# Side-chain changes in a nanobody against a SnoaL-like polyketide cyclase

Target, a SnoaL-like polyketide cyclase from Pseudomonadota: MSDNANIQLARRWFEDVWNRRHDATVHELLHAEAVGHLEGADVHGVNEFLAARAALLGAFPDLRVTLESVIGQGDDVVVRWSATATHRGADLGLAPSNRAVGFRGISWFRFADGRIVEGWDAWNQGGLLASLQAVA

Starting nanobody: QVQLQESGGGLVQAGGSLRLSCAASGITGYVIAMAWYRQTPGKQRERIAIINFLGIRKYVDSVKGRFTISRDDAKNTMYLQMNSLIPEDTAVYYCNLVTRGSSDSETFWGRGTQVTVSS

Structure prediction before any mutation:
């Protein structure tokens, strides 16, 4: 798959999966045995990804991701992104604070045959924690 | 069946330390949060520490700086490191787990472990 094709798939992943919540794209783009290396836990396959997304969207139902930069080479695409949300849901095990939050990160995708087979996330969790802890 | 097993409780002198463990088995769905609660006789059960799947940790003021929650995902085990214990920390400590499927969440409790802090 060309660098441009994988870049377009990564852009579609964020727009469809995270911004539009389009489940069909998850089944289309995520390999059945894909591994996502999230903060604190790995996520294996489509069903675990969908549950992890549901947990995050349960806390932040208005989550919006903006892609700041996307670069790719061969089977790899790296995305620098930012996100905004409001903490309105209880799914984090915390009472909703109704605070606006923002954070930023980098996601690394590895593709095979037009599907994501592995991903790595790094993001500024400290900034999110500071936003949530600033409630008085 | 999800089961939570606490361990590490007991009697300790004021100023001492204990480490509680909570081993989880039989988990279905995605773990979204784990927490420690405590309860003294005649009072409502109080959540004192929580860690969620994003690694965000939160503590009540009475334990902040003294207690640390952590987890080991490879072992499905959560810990509470309790330092600088005072008699007011005497309570039954409960492990709590929240999981999420595609549309709902479930909450599970351990049986509790007693912590007694003597002067």
């Amino acid at each position: 798959m060309s660098d441009n094709a994988n870049i377009q798939l990564a852009r579609r992943w964020f727009e469809d999966v995270w911004n539009r919540r389009h489940d069909a794209t998850v089944h289309e783009l995520l390999h059945a045995e894909a591994v996502g290396h999230l903060e604190g836990a790995d996520v294996h396959g489509v069903n675990e990804f969908l549950a992890a997304r549901a947990a995050l969207l349960g806390a932040f139902p208005d989550l919006r991701v903006t892609l700041e930069s996307v670069i790719g080479q061969g089977d790899d695409v790296v995305v620098r992104w930012s996100a905004t949300a409001t903490h309105r849901g209880a799914d984090l095990g915390l009472a909703p604070s109704n605070r606006a939050v923002g954070f930023r990160g980098i996601s690394w995708f590895r593709f095979a045959d037009g599907r994501i087979v592995e991903g790595w996330d790094a993001w500024n969790q400290g900034g999110l924690l500071a936003s949530l802890q600033a409630v008085a | 069946q999800v089961q939570l097993q606490e361990s590490g409780g007991g009697l300790v002198q004021a100023g001492g330390s204990l480490r509680l463990s909570c081993a989880a088995s039989g988990i279905t769905g995605y773990v979204i949060a784990m927490a420690w609660y405590r309860q003294t006789p005649g009072k409502q059960r109080e959540r004192i520490a929580i860690i969620n799947f994003l690694g965000i940790r939160k503590y009540v003021d009475s334990v902040k700086g003294r207690f640390t929650i952590s987890r080991d995902d490879a072992k499905n085990t959560m810990y509470l490191q309790m330092n600088s214990l005072i008699p007011e920390d005497t309570a039954v400590y409960y492990c709590n787990l929240v999981t999420r499927g595609s549309s709902d969440s479930e909450t599970f409790w351990g049986r509790g472990t007693q912590v007694t802090v003597s002067s």

The site comprised a largely nonpolar target helix (Ala51 to Leu56), a loop (Asp91 to Leu94), and Trp123 with the helix following it. Initially, binder Tyr30 and Ile32 rested on the first helix, Phe53 and Leu54 lay against target Leu56 and Leu92, and binder Arg100 formed a salt bridge with target Asp91.

All structures and outcomes were computed, and none was confirmed experimentally. Each variant was compared with its parent, the best design at that point. Numbering is sequential along each chain and follows no antibody scheme.

## G55S/I56Y/R100N

Given G55S/I56Y/R100N, the variant was expected to fall far short of the parent in binding. In the parent's CDR2, Gly55 had grazed target Gln125 and Ile56 had lain against target Leu129 and Leu132. In CDR3, asparagine removed the charge paired with target Asp91. The variant could not be placed reliably, and no single change could be blamed.

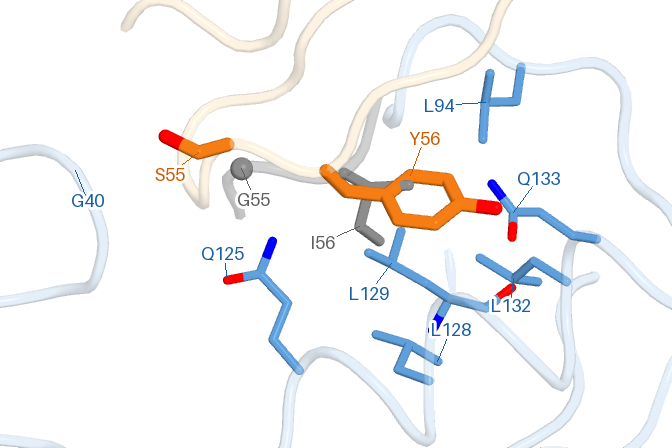
I56Y and G55S overlaid on the parent's pose near target Gln125, Leu129 and Leu132, with old side chains gray, new ones orange and target residues blue. The close-ups each come from a single predicted structure, whose polar contacts are dashed; the description keeps to bonds found in a majority of the models.

## G101T

For the G101T variant, binding was predicted to be stronger than the parent's. Glycine at this CDR3 position had brushed target Ala54; threonine lightly touched Ala51 as well, and binder Ser102 gained packing against target Leu50. The less flexible residue may have steadied the loop beside the helix. G101T was carried forward.

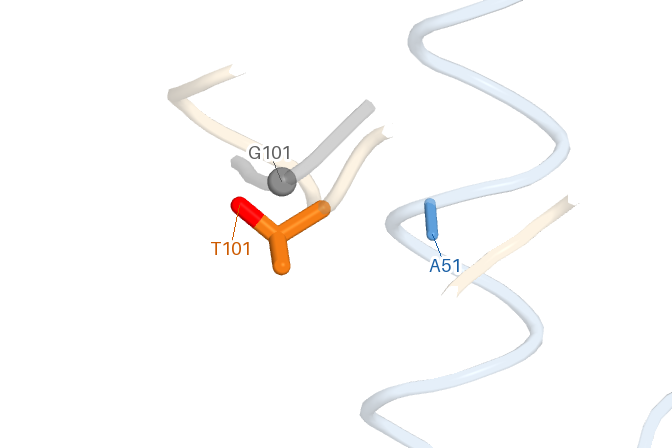
G101T beside target Ala51.

## F53Y

Predicted binding after F53Y was reduced. In CDR2, Phe53 had nestled against target Ala55, Leu56 and Leu92. Tyrosine hydrogen-bonded to the backbone of target Ala52 and Leu56 but gave up packing on Leu56. Elsewhere, binder Ile32 and Arg71 gained contacts, while Tyr30, Leu54 and Ile56 lost some. The new hydrogen bonds apparently did not repay the disturbed packing.

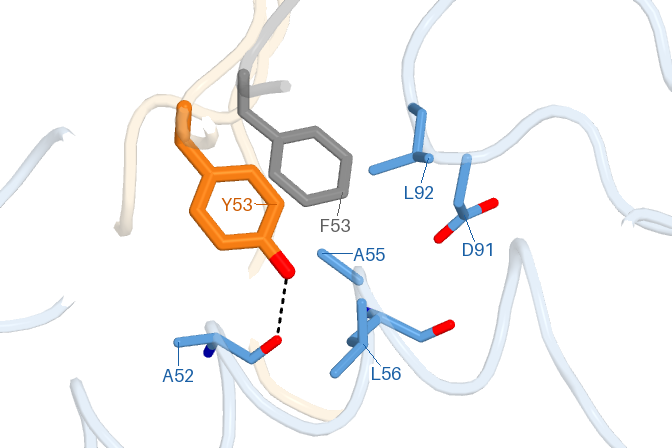
F53Y among target Ala52, Ala55, Leu56 and Leu92.

## I56K

In silico, I56K sharply lowered predicted affinity. Binder Ile56 had covered target Leu129 and Leu132, whereas the lysine variant had no dependable pose. A charge was probably costly against these leucines, which offer nothing to replace its surrounding water.

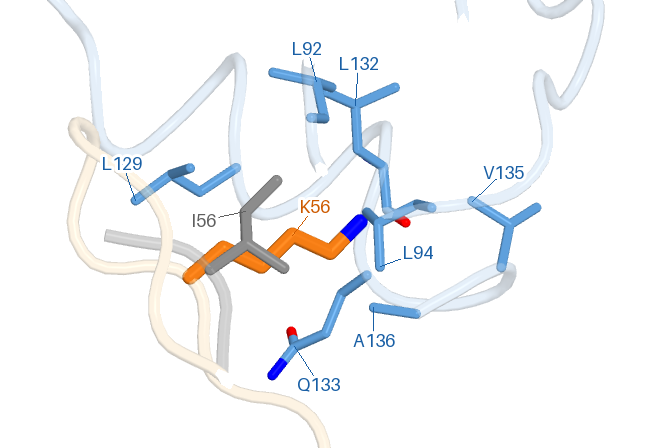
I56K overlaid on the parent's pose near target Leu129 and Leu132.

## N52F

With N52F, the variant was expected to bind far less well than the parent. Asn52 in CDR2 had both touched target Leu92 and hydrogen-bonded to its backbone. Phenylalanine cannot make that bond and needs more room, which may explain why no convincing complex emerged.

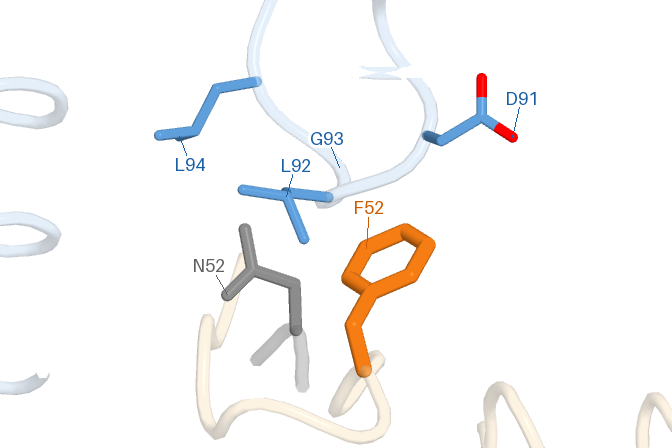
N52F beside target Asp91, Leu92, Gly93 and Leu94.

## N52M/R100W/S102F

For N52M/R100W/S102F, the prediction was much weaker binding than the parent's. The changes removed the groups bonding to the target's Leu92 backbone and Asp91 side chain, and put a large ring where binder Ser102 had met target Leu50. The pose was unresolved, and lost polar bonds could not be distinguished from crowding as the cause.

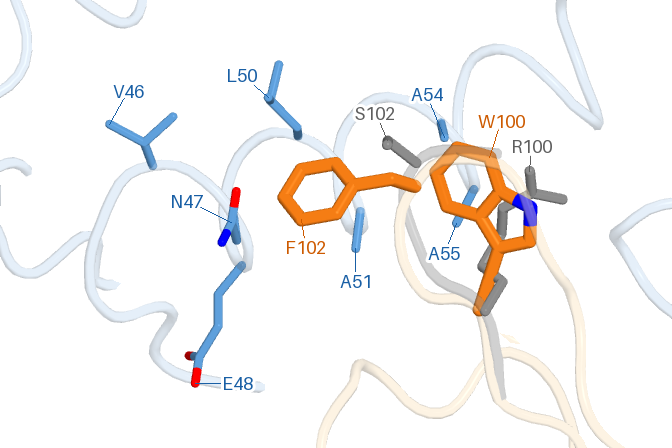
R100W and S102F overlaid on the parent's pose near target Leu50, Ala54 and Ala55.

## R100D

Modelled binding after R100D was greatly reduced. Binder Arg100 had lain along target Ala54 and Ala55 while pairing with Asp91. Aspartate offered less packing surface and probably repelled that carboxylate, although no reliable geometry was available to show it.

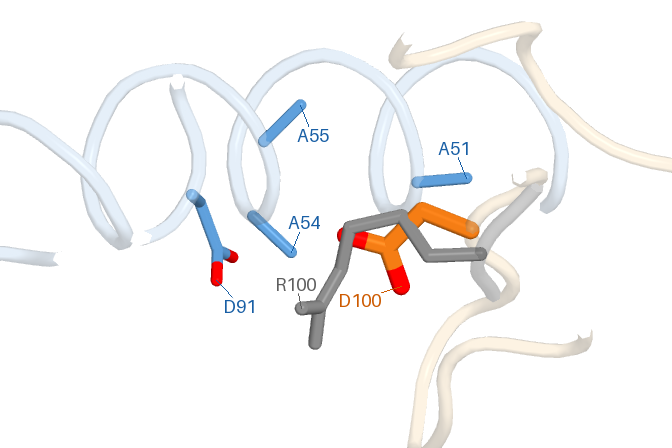
R100D overlaid on the parent's pose near target Ala54, Ala55 and Asp91.

## F53H

F53H was computed to lower affinity steeply, leaving the binder's placement uncertain. Histidine kept an aromatic ring, but a smaller, more polar one, which presumably suited target Ala55, Leu56 and Leu92 less well than phenylalanine had.

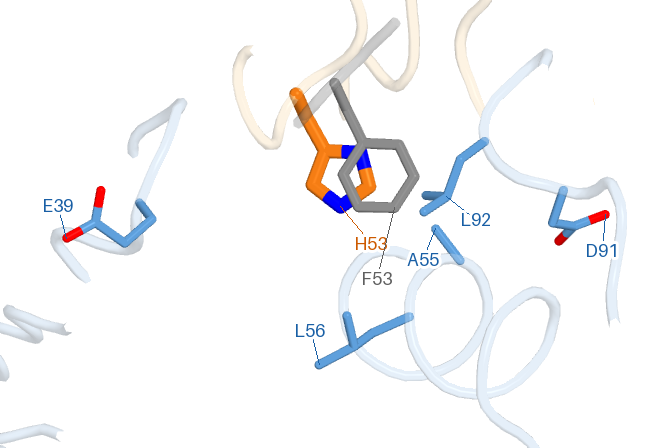
F53H among target Ala55, Leu56 and Leu92.

## N52I/K58M/T101W

Given N52I/K58M/T101W, binding was expected to fall far below the parent's. Isoleucine could not retain the hydrogen bond from binder Asn52 to target Leu92. Methionine replaced a CDR2 lysine resting on target Leu94 and Ala136, and tryptophan added bulk near target Ala51 and Ala54. No trustworthy pose resulted, and any of these changes could have contributed.

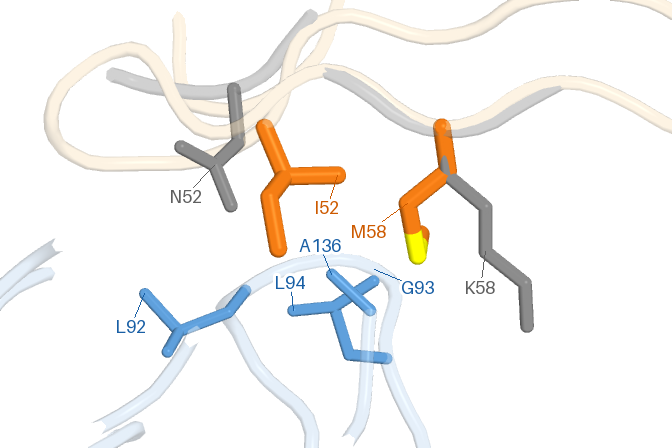
K58M and N52I overlaid on the parent's pose near target Leu92, Leu94 and Ala136.

## I50Q/L54I/R100V

For the I50Q/L54I/R100V variant, much weaker binding was predicted, with no settled arrangement on the target. Binder Ile50 had only skimmed target Gly93, but binder Leu54 had fitted against target Phe60, Leu92 and Trp123, its backbone bonded to Gln125. Isoleucine branches closer to the backbone and may have spoiled that fit, while valine abolished the salt bridge to target Asp91. Their effects were not separated.

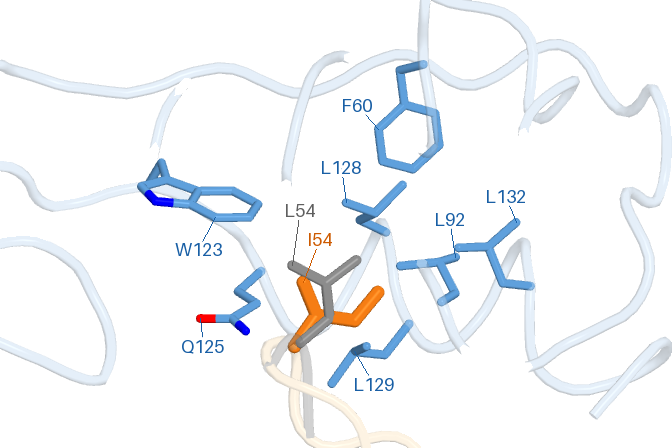
L54I overlaid on the parent's pose near target Phe60, Leu92, Trp123 and Gln125.

## N52Y

Computed binding after N52Y was markedly reduced, and no clear binding mode was found. Although tyrosine can donate a hydrogen bond, its hydroxyl probably lay too far out to replace asparagine's bond to the target Leu92 backbone. As with phenylalanine, a ring appeared ill suited here.

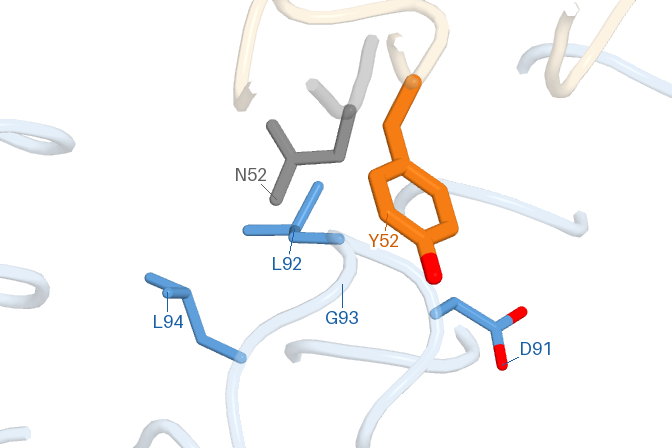
N52Y beside target Asp91, Leu92, Gly93 and Leu94.

## F53D

In silico, F53D caused a large drop in expected affinity. A short, charged side chain replaced the ring lying on target Ala55, Leu56 and Leu92, and the complex became poorly defined. Together with tyrosine and histidine, this suggested that the patch disfavored polar groups.

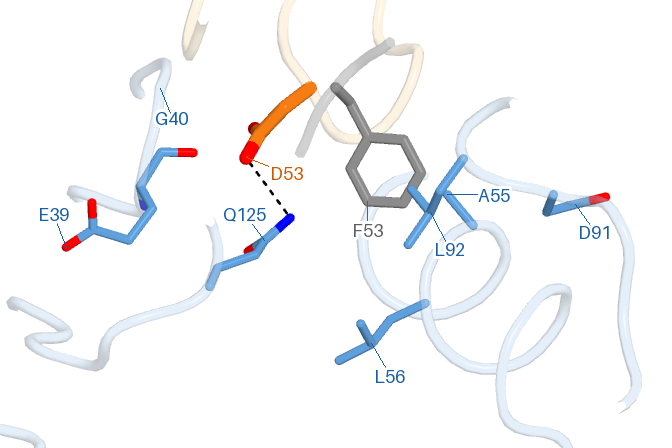
F53D among target Ala55, Leu56, Asp91 and Leu92.

## Y30K

Given Y30K, the variant was expected to surpass the parent in binding. Tyr30 in CDR1 had covered target Val43, Ala51, Ala52 and Ala55. Lysine kept the Ala51 contact, formed a salt bridge with target Glu48 and hydrogen-bonded to the Asp42 backbone.

The pose shifted: binder Ile32 met target Ala55, and binder Phe53 reached target Leu38 and formed a main-chain hydrogen bond with Ala41, while contacts with target Phe60 and Leu132 were lost. Both the charge pairing and the repositioning may have helped. Y30K joined G101T in the parent.

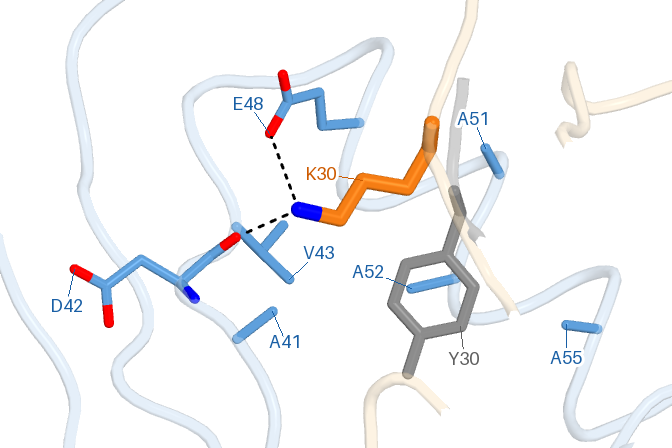
Y30K near target Asp42, Val43, Glu48 and Ala51.

## A33I/I56M/R100Y

For A33I/I56M/R100Y, binding was predicted to be stronger than the parent's. Ala33 in CDR1 had made no persistent contact, whereas isoleucine reached target Leu92 and Gly93. Binder Ile56, by then against target Trp123 and Leu129, gave way to a flexible methionine spanning target Gln125, Leu128 and Leu129.

Binder Arg100 had retained packing on target Ala54 and Ala55 but no longer showed its salt bridge. Tyrosine extended that packing to target Ala51 and Asp91 and hydrogen-bonded to the latter. Binder Arg71 also gained a bond to the target Gly40 backbone, while binder Phe53 lost its contacts with target Ala41 and Ala55. Broader packing plausibly helped, but no change could be credited alone. All three were retained.

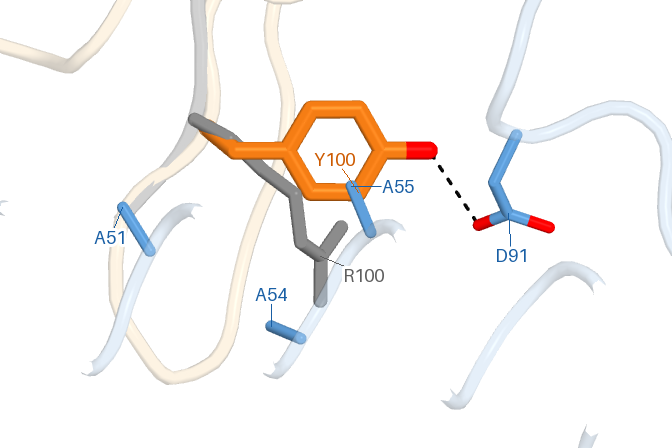
R100Y against target Ala51, Ala54, Ala55 and Asp91.

## I32W

Predicted binding after I32W was greatly reduced. Ile32 in CDR1 had rested on target Ala55, but tryptophan found no lasting contact and the pose moved. Despite new packing by binder Val31, Phe53 and Leu54, Lys30 lost its bonds to target Asp42 and Glu48, and binder Ile33 left target Gly93. The ring was probably too large for this position.

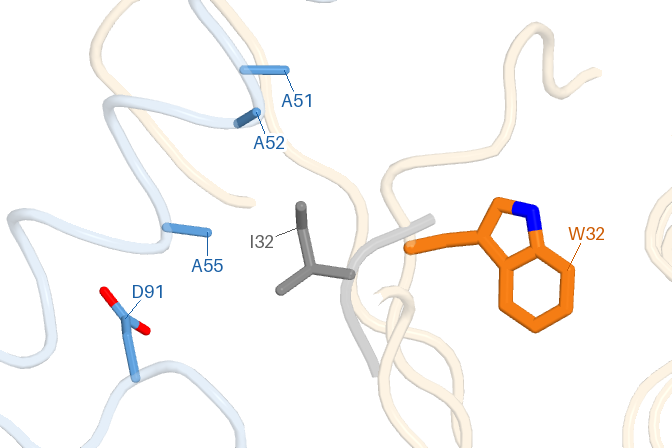
I32W near target Ala51, Ala52, Ala55 and Asp91.

## K58T

K58T was modelled to lower affinity substantially. Binder Lys58 had leaned on target Leu94, which the shorter threonine may have been unable to reach. The variant had no credible pose, and this contact alone did not explain so large a loss.

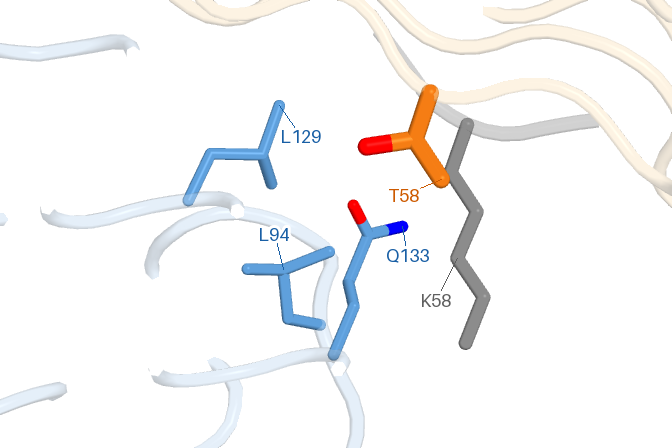
K58T near target Leu94, Leu129 and Gln133.

## The resulting design

The best design overall carried Y30K/A33I/I56M/R100Y/G101T and was predicted to bind far better than the starting nanobody.

Its sequence: QVQLQESGGGLVQAGGSLRLSCAASGITGKVIIMAWYRQTPGKQRERIAIINFLGMRKYVDSVKGRFTISRDDAKNTMYLQMNSLIPEDTAVYYCNLVTYTSSDSETFWGRGTQVTVSS

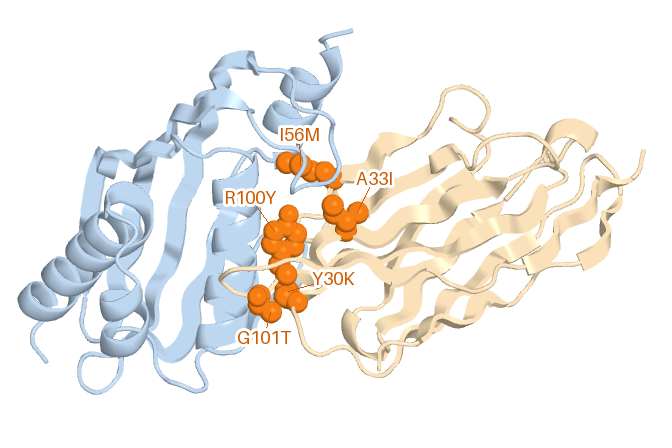
The whole final complex, with the target pale blue, the binder pale orange and side chains differing from the start as orange spheres.

The predictions favored a nonpolar CDR2 core: binder Phe53 against target Leu56 and Leu92, binder Leu54 against target Leu92 and Trp123, and methionine or isoleucine at binder position 56 against target Leu129. Around it, they favored polar groups matched to specific partners, namely binder Asn52 for the target Leu92 backbone and binder Lys30 for target Glu48 and the Asp42 backbone. Threonine was preferred to glycine at binder position 101, and the long lysine to threonine at 58. Binder Ile33 on the target loop and Tyr100 between the target's alanines and Asp91 were supported only jointly with binder Met56.

The predictions argued against polar replacements for binder Phe53, aromatic rings at 52, lysine at 56, aspartate at 100 and tryptophan's bulk at 32.